# Mutations in a nanobody designed against the bacterial enamine deaminase RidA

Target, RidA: MFAQAGGPAFEKKNYNYNEWAKGRFSEVVTVVNPGKWIFLGGIGPEQEGDGKILYKGDFHGQCMYAWQKIKKLLGMHGATLNDIVKTTIYMTDIRHFAEWGKCRSQAIQGAEVPASTLLNVTQLAWPDMMIEIDVMAVTAK

Starting nanobody (VHH): EVQLVESGGGVVQPGGSLRLSCVASRIDFDMLDMAWYRQTPGNQRDWLATIKFYGEIKYADSVKGRFTVSRDNAKNTVYLQMNSLRPEDTALYYCRDEINKYWGQGTLVTVSS

This is the structural model for those sequences.
């Protein structure tokens, strides 16, 4: 008879307990036995290479560009959008909330929506930046 | 250095079709908005269509319904399918990287009987 060594295997689960929250964000995400944590710096529409702000005045363009950068950075570290456990979204005009929803749905393409906080701020680090996204992800190894 | 090379131009009769290609090199094509323009002698370049890196497409009214833009990111290529061609579609056709502002060298399309 053998005792089981260690704890349970890696497991990530998303939970919603309220109908109003389904599809908008996960109320809770749990991670059991995480291997690698990945923390992205704040990601916005800064052009790769020179940091110029792209899509000035165009929230959807900025949002989609930021998500493409997130996908690329996660991929460079062995992760996908499905490995995201938490996002914090900073925007400068809450009236773009519906556009955020469309952008995120398009960007994550059916991946489960992570635990998420979205808030309006007066200004981000660059005058023309309308959105910045903070991401935490986790993988088994 | 970034290069955009158009191909597929030629002579076609009215009502015919052509498919143009534009291959991008030395650039992260997946992050680019790509566009097609055309130019007749003595005139400025006219915008025809744009395909965003995330797939959204817009057309100029003059070509909507006749021209279709598409992209193949695995081949770093954007296409312009031109149908129901008319003599007024005769022009030098350019692709453009709308993010970095690079132009191709153009490919000539002549629509004549």
């Amino acid at each position: 008879m053998f005792a089981q060594a260690g704890g349970p295997a890696f497991e990530k689960k998303n939970y919603n307990y309220n109908e109003w929250a389904k599809g908008r964000f996960s109320e809770v995400v749990t991670v059991v036995n995480p291997g690698k944590w990945i923390f992205l710096g704040g990601i916005g529409p800064e052009q790769e290479g020179d940091g110029k702000i792209l899509y000035k005045g165009d929230f959807h363009g900025q949002c989609m560009y930021a998500w493409q950068k997130i996908k690329k950075l996660l991929g460079m570290h062995g992760a996908t959008l499905n490995d995201i456990v938490k996002t914090t979204i900073y925007m400068t005009d809450i009236r773009h909330f519906a556009e955020w929803g469309k952008c995120r749905s398009q960007a994550i393409q059916g991946a489960e929506v992570p635990a998420s906080t979205l808030l309006n701020v007066t200004q981000l680090a660059w005058p023309d930046m309308m959105i910045e996204i903070d991401v935490m992800a986790v993988t088994a190894k | 250095e970034v290069q955009l090379v158009e191909s597929g131009g030629g002579v076609v009769q009215p009502g015919g079709s052509l498919r143009l290609s534009c291959v991008a090199s030395r650039i992260d094509f997946d992050m680019l908005d790509m566009a097609w323009y055309r130019q007749t002698p003595g005139n400025q370049r006219d915008w025809l269509a744009t395909i965003k890196f995330y797939g959204e497409i817009k057309y100029a009214d003059s070509v909507k319904g006749r021209f279709t833009v598409s992209r193949d990111n695995a081949k770093n290529t954007v296409y312009l399918q031109m149908n129901s061609l008319r003599p007024e579609d005769t022009a030098l056709y350019y692709c453009r990287d709308e993010i970095n502002k690079y132009w191709g060298q153009g490919t000539l399309v002549t629509v004549s009987s």

The site on RidA combines helical residues, including His60, Met64, Tyr65, Gln68, Lys69 and Lys72, with the loop residues Gln47, Glu48, Leu54, Tyr55 and Asp58. All three nanobody CDRs contact it. Numbering is sequential along each chain and follows no antibody scheme.

All structures and binding effects described here are computed rather than measured. Each mutant is made from, and compared with, the best design so far, called the parent.

## M31G/Y54Q

Following M31G/Y54Q, predicted affinity falls sharply. In the parent, Met31 of CDR1 lies against the target's Tyr65, Gln68 and Lys69, and Tyr54 of CDR2 against its His60 and Met64. The mutant cannot be placed reliably. Losing two packing surfaces is a plausible cause, though their effects cannot be separated.

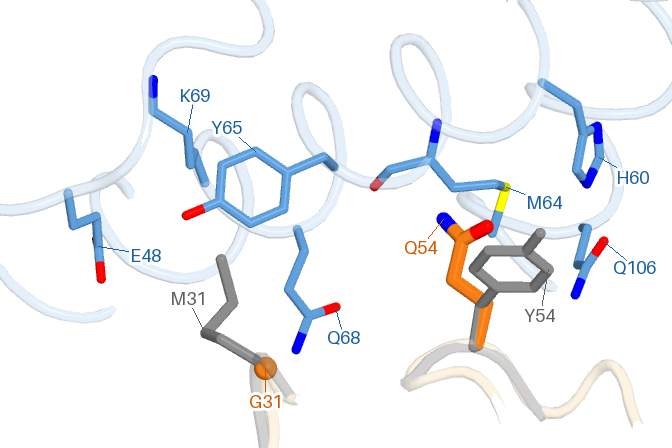
M31G/Y54Q overlaid on the parent's pose near target His60, Met64, Tyr65, Gln68 and Lys69, with old side chains gray, new ones orange and target residues blue. Only one of the repeated predictions is pictured each time, with dashes for its possible hydrogen bonds; the text follows the consensus of the predictions, so the two can differ.

## D30T

With D30T, the modelled complex is more stable. Asp30 of CDR1 only grazes the target's Gln68, whereas Thr30 forms a backbone hydrogen bond with it. The binder's Met31 also gains packing against target Glu48, and its Ile99 against target Gln47, suggesting that the neutral residue lets the loops settle closer. This mutant becomes the parent.

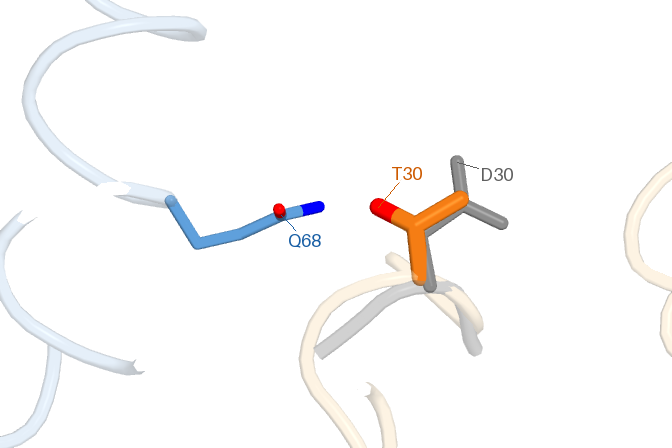
D30T beside target Gln68.

## I99H

For I99H, binding is likely unchanged. Ile99 of CDR3 packs against the target's Gln47 and Leu54, with a backbone hydrogen bond to Gln47. Histidine keeps Leu54 and trades Gln47 for packing and a hydrogen bond with target Tyr55, while the binder's Tyr54 loses a backbone hydrogen bond to target Gln106. Gains and losses appear to cancel, and the parent stays.

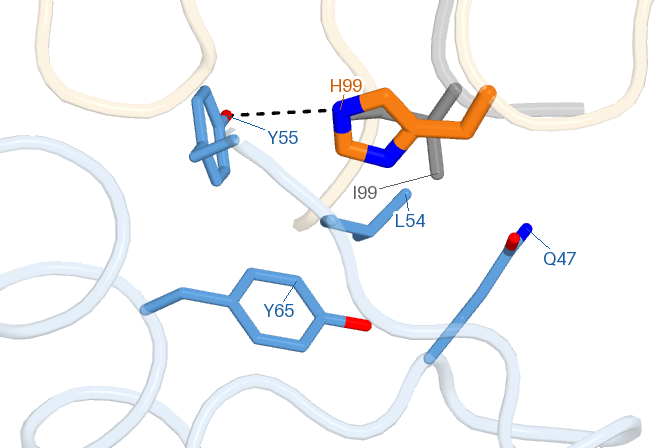
I99H among target Gln47, Leu54, Tyr55 and Tyr65.

## D28Y

With D28Y, predicted binding gets much worse. Asp28 of CDR1 forms a salt bridge with the target's Lys72, despite lying near the like-charged Glu48. Tyrosine removes the charge and adds bulk, either of which could explain why no dependable binding arrangement emerges.

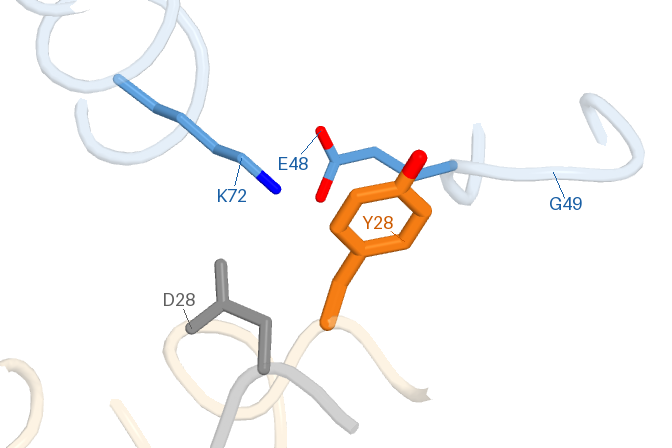
D28Y near target Glu48 and Lys72.

## K52R

K52R is predicted to come out ahead of the parent. Lys52 of CDR2 forms a salt bridge with the target's Asp58. Arginine keeps it and also packs against target Tyr55, probably because its broad, flat guanidinium group suits an aromatic neighbour. The mutation is carried forward.

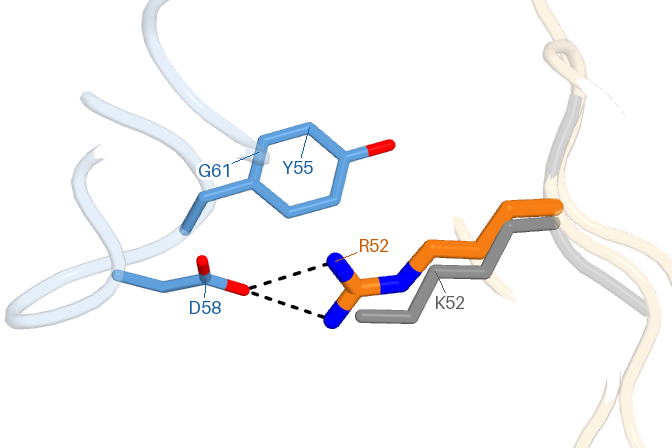
K52R with target Tyr55 and Asp58.

## I57K/I99H

If I57K/I99H is introduced, the computed verdict is essentially no change. Position 57 of CDR2 has no lasting target contact as either residue. His99 retains the backbone hydrogen bond to target Gln47, packs against Leu54, Tyr55 and Tyr65, and hydrogen-bonds to Tyr55. The binder's Thr30, however, loses its bond to target Gln68, which may offset these gains. Neither mutation is kept.

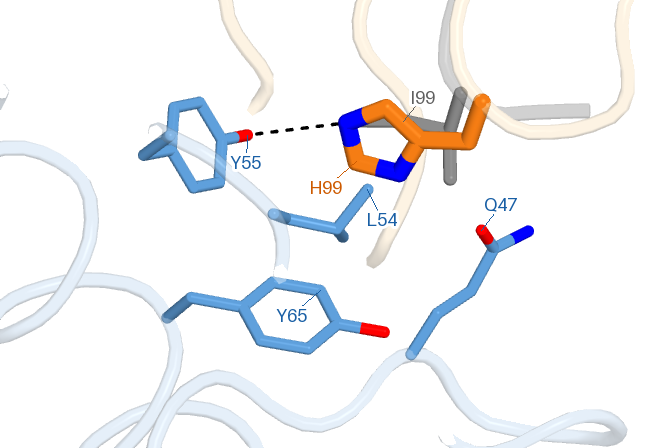
I99H with target Gln47, Leu54, Tyr55 and Tyr65.

## T30Q/F53W

Following T30Q/F53W, predicted affinity drops steeply, and the model finds no convincing placement. In the parent, Thr30 bonds to the target's Gln68, and Phe53 of CDR2 nestles among its Tyr55, Met64, Tyr65 and Gln68. Both replacements are larger and may crowd this region, but neither can be singled out.

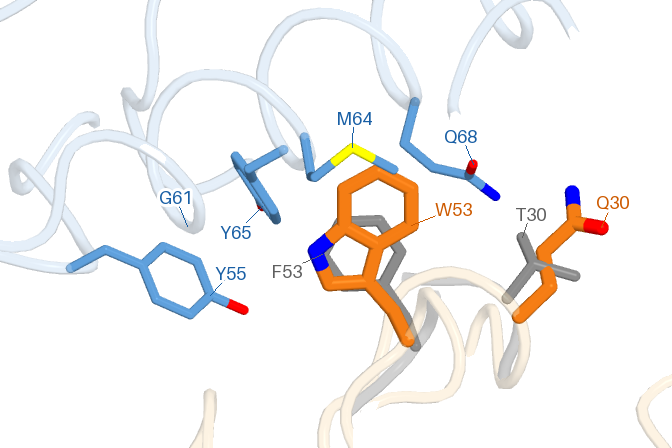
T30Q/F53W overlaid on the parent's pose near target Tyr55, Met64, Tyr65 and Gln68.

## I99H in the D30T/K52R parent

With I99H alone in this parent, the complex is expected to be about as stable as before. Histidine keeps the backbone bond to the target's Gln47 and the packing against Leu54, swaps Gln47 packing for Tyr65, and hydrogen-bonds to Tyr55. The bond from binder Thr30 to target Gln68 again disappears, and the parent is retained.

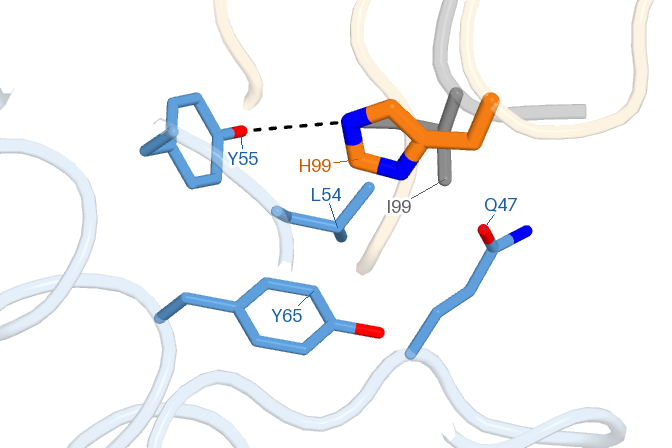
I99H beside target Gln47, Leu54, Tyr55 and Tyr65.

## I57K

For I57K, binding is likely to stay the same. Neither isoleucine nor lysine engages the target consistently, so the added charge appears to have no partner. The mutation is not adopted.

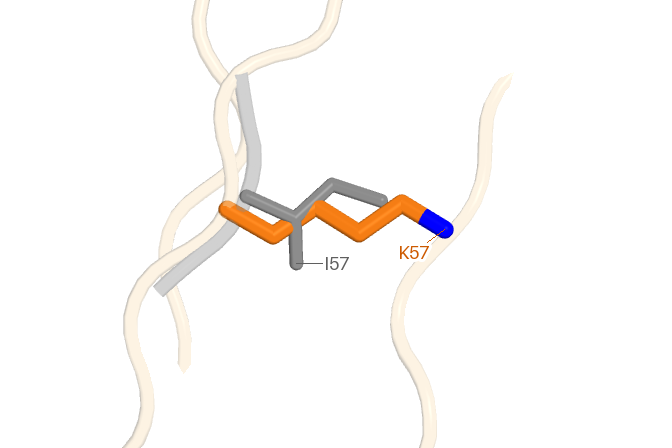
I57K, with no target residue close enough to be drawn.

## F53V

With F53V, modelled binding gets worse. Valine retains contact with the target's Gln68 but is apparently too short to reach Tyr55, Met64 and Tyr65 as the phenyl ring does. New packing between binder Met31 and target Lys72 does not make up the difference.

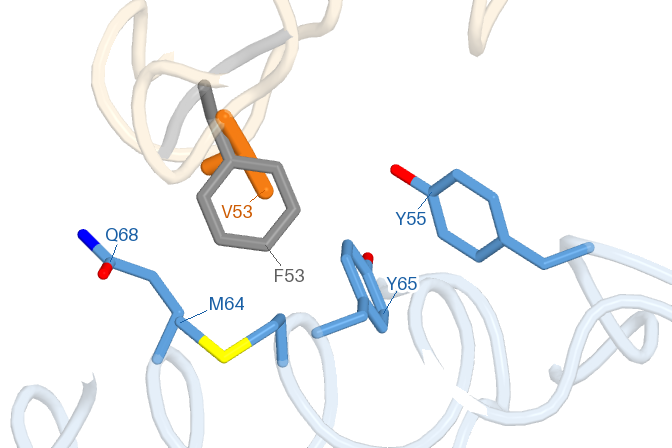
F53V among target Tyr55, Met64, Tyr65 and Gln68.

## L32V/I99H

L32V/I99H is predicted to outperform the parent. His99 keeps the backbone bond to the target's Gln47, packs against Leu54, Tyr55 and Tyr65, and hydrogen-bonds to Tyr55. This time the binder's Thr30 keeps its bond, and its Met31 gains target Lys72.

Position 32 of CDR1 has no persistent target contact before or after. Since I99H alone is neutral in this parent, valine probably helps indirectly, perhaps by adjusting CDR1, although it may need histidine to do so. Both mutations are carried forward.

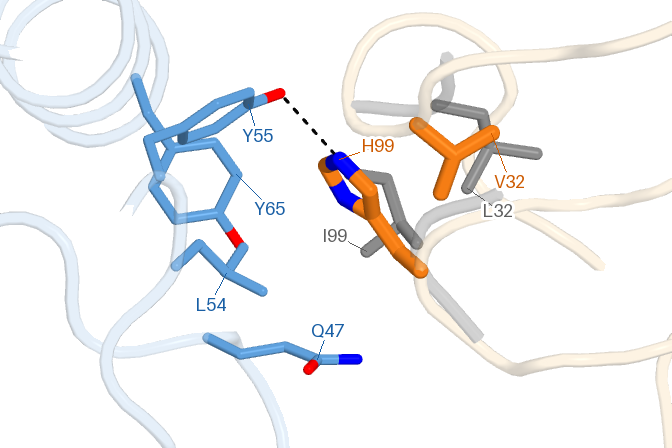
L32V/I99H with target Gln47, Leu54, Tyr55 and Tyr65.

## Y54T

If Y54T is introduced, the prediction is impaired binding. The binder's Tyr54 spans the target's His60 and Met64, while threonine reaches only Met64. Covering both seems to take a larger side chain.

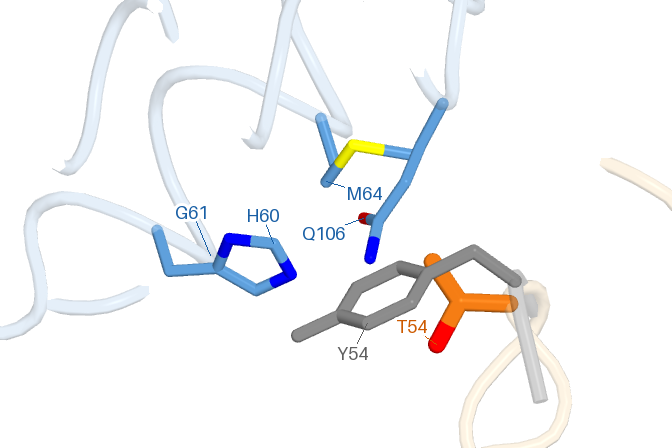
Y54T near target His60 and Met64.

## R52G

Following R52G, computed affinity decreases greatly. Glycine gives up both the salt bridge to the target's Asp58 and the packing against Tyr55, leaving no sustained contact. It may also loosen CDR2.

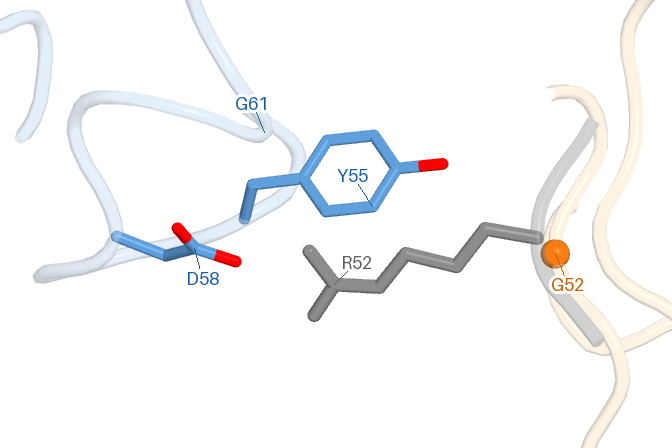
R52G beside target Tyr55 and Asp58.

## Y54D/N100H

With Y54D/N100H, the modelled complex is less stable. Asp54 loses the target's His60 and only brushes Met64, a hydrophobic partner ill suited to a carboxylate. In CDR3, His100 replaces the hydrogen bond from Asn100 to target Gln47 with a marginal contact. The binder's Arg52 gains a hydrogen bond to target His60, but its His99 loses packing against target Tyr55. Either mutation could account for the decline.

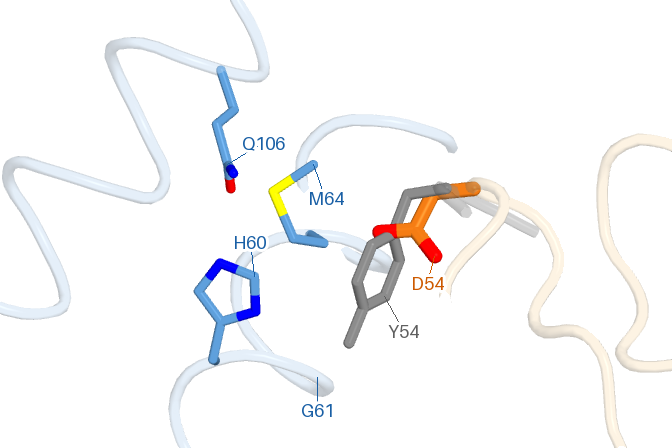
Y54D near target His60 and Met64.

## F53Y

For F53Y, binding is likely much worse. Tyrosine hydrogen-bonds to the backbone of the target's Met64 and Tyr65 and still packs against Tyr65 and Gln68, but loses packing against Tyr55 and Met64. The binder's Met31 also loses target Lys72. Accommodating the hydroxyl seems to displace the ring, at a cost the new bonds do not repay.

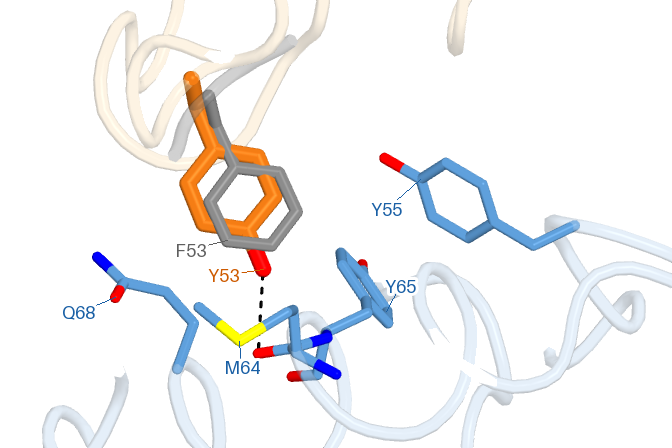
F53Y among target Tyr55, Met64, Tyr65 and Gln68.

## D33S/R52V

With D33S/R52V, predicted binding gets worse. In CDR1, Ser33 preserves the hydrogen bond that Asp33 makes to the target's Tyr55, but not the packing. Val52 loses the salt bridge to target Asp58 and scarcely meets Tyr55. The decline is consistent with R52G, although the contacts do not explain why it is milder.

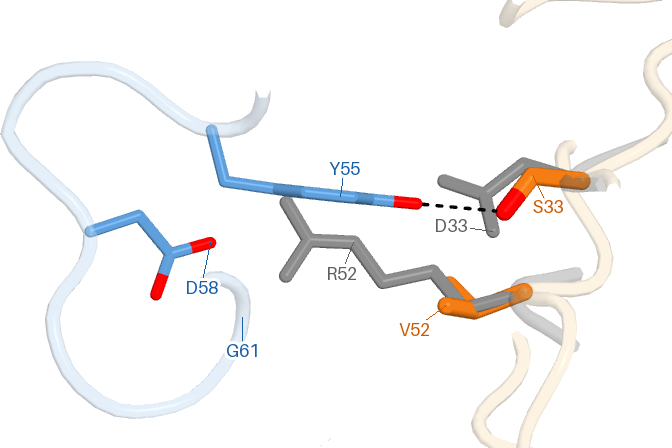
D33S/R52V with target Tyr55 and Asp58.

## F53L/Y54E

F53L/Y54E is expected to fall far behind the parent, and no trustworthy pose is obtained. The pair removes both CDR2 rings that cover the target's Met64 and its neighbours, and introduces a charge there. Earlier losses at each position suggest that both mutations may contribute.

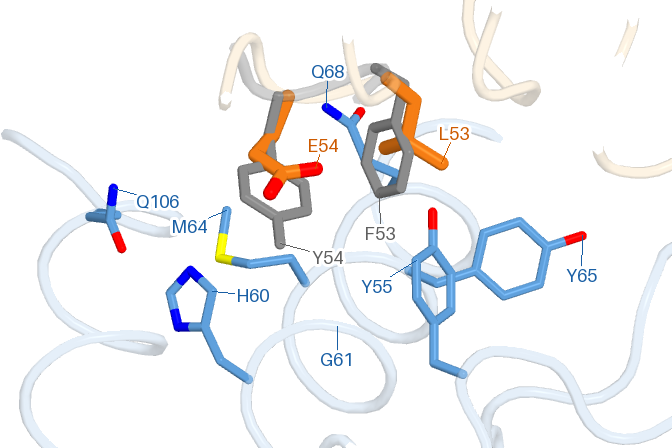
F53L/Y54E near target Tyr55, His60, Met64, Tyr65 and Gln68.

## D28T

If D28T is introduced, the computed verdict is severe impairment. Threonine removes the like-charge pairing with the target's Glu48, but also the salt bridge to Lys72, and binder Met31 loses its packing against that lysine. As small threonine and bulky tyrosine both fare poorly, the lost charge is the likelier explanation.

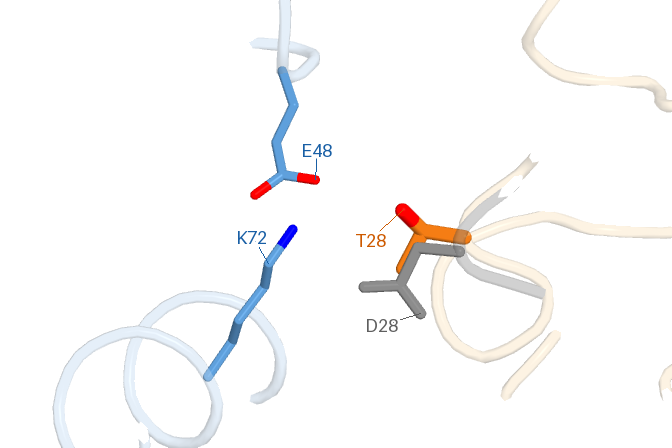
D28T near target Glu48 and Lys72.

## Final design and the preferences of the site

The best design is D30T/L32V/K52R/I99H. It is predicted to bind far better than the starting nanobody, with moderate confidence in the modelled interface.

Final nanobody: EVQLVESGGGVVQPGGSLRLSCVASRIDFTMVDMAWYRQTPGNQRDWLATIRFYGEIKYADSVKGRFTVSRDNAKNTVYLQMNSLRPEDTALYYCRDEHNKYWGQGTLVTVSS

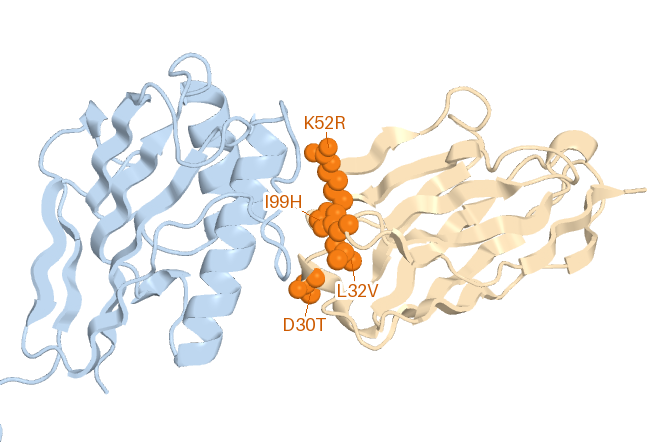
The whole final complex, with RidA pale blue, the nanobody pale orange and the side chains that differ from the start as orange spheres.

The predictions favor an aromatic centre flanked by two salt bridges. At binder position 53 they favor phenylalanine, against the target's Tyr55, Met64, Tyr65 and Gln68, and at 54 a large ring such as tyrosine, across its His60 and Met64. The bridges call for aspartate at 28, paired with target Lys72, and a positive residue at 52, paired with target Asp58, preferably arginine because it also covers Tyr55.

Around this centre, the modelled binder uses Thr30 to bond with target Gln68, Met31 for broad packing, Asp33 to bond with target Tyr55 and Asn100 to bond with target Gln47, although Met31, Asp33 and Asn100 are never varied alone. His99 brings a predicted gain only alongside Val32, and position 57 accepts isoleucine or lysine.

The predictions disfavor removing either bridging charge, shrinking either CDR2 ring, or adding a hydroxyl at position 53, even though it makes new hydrogen bonds.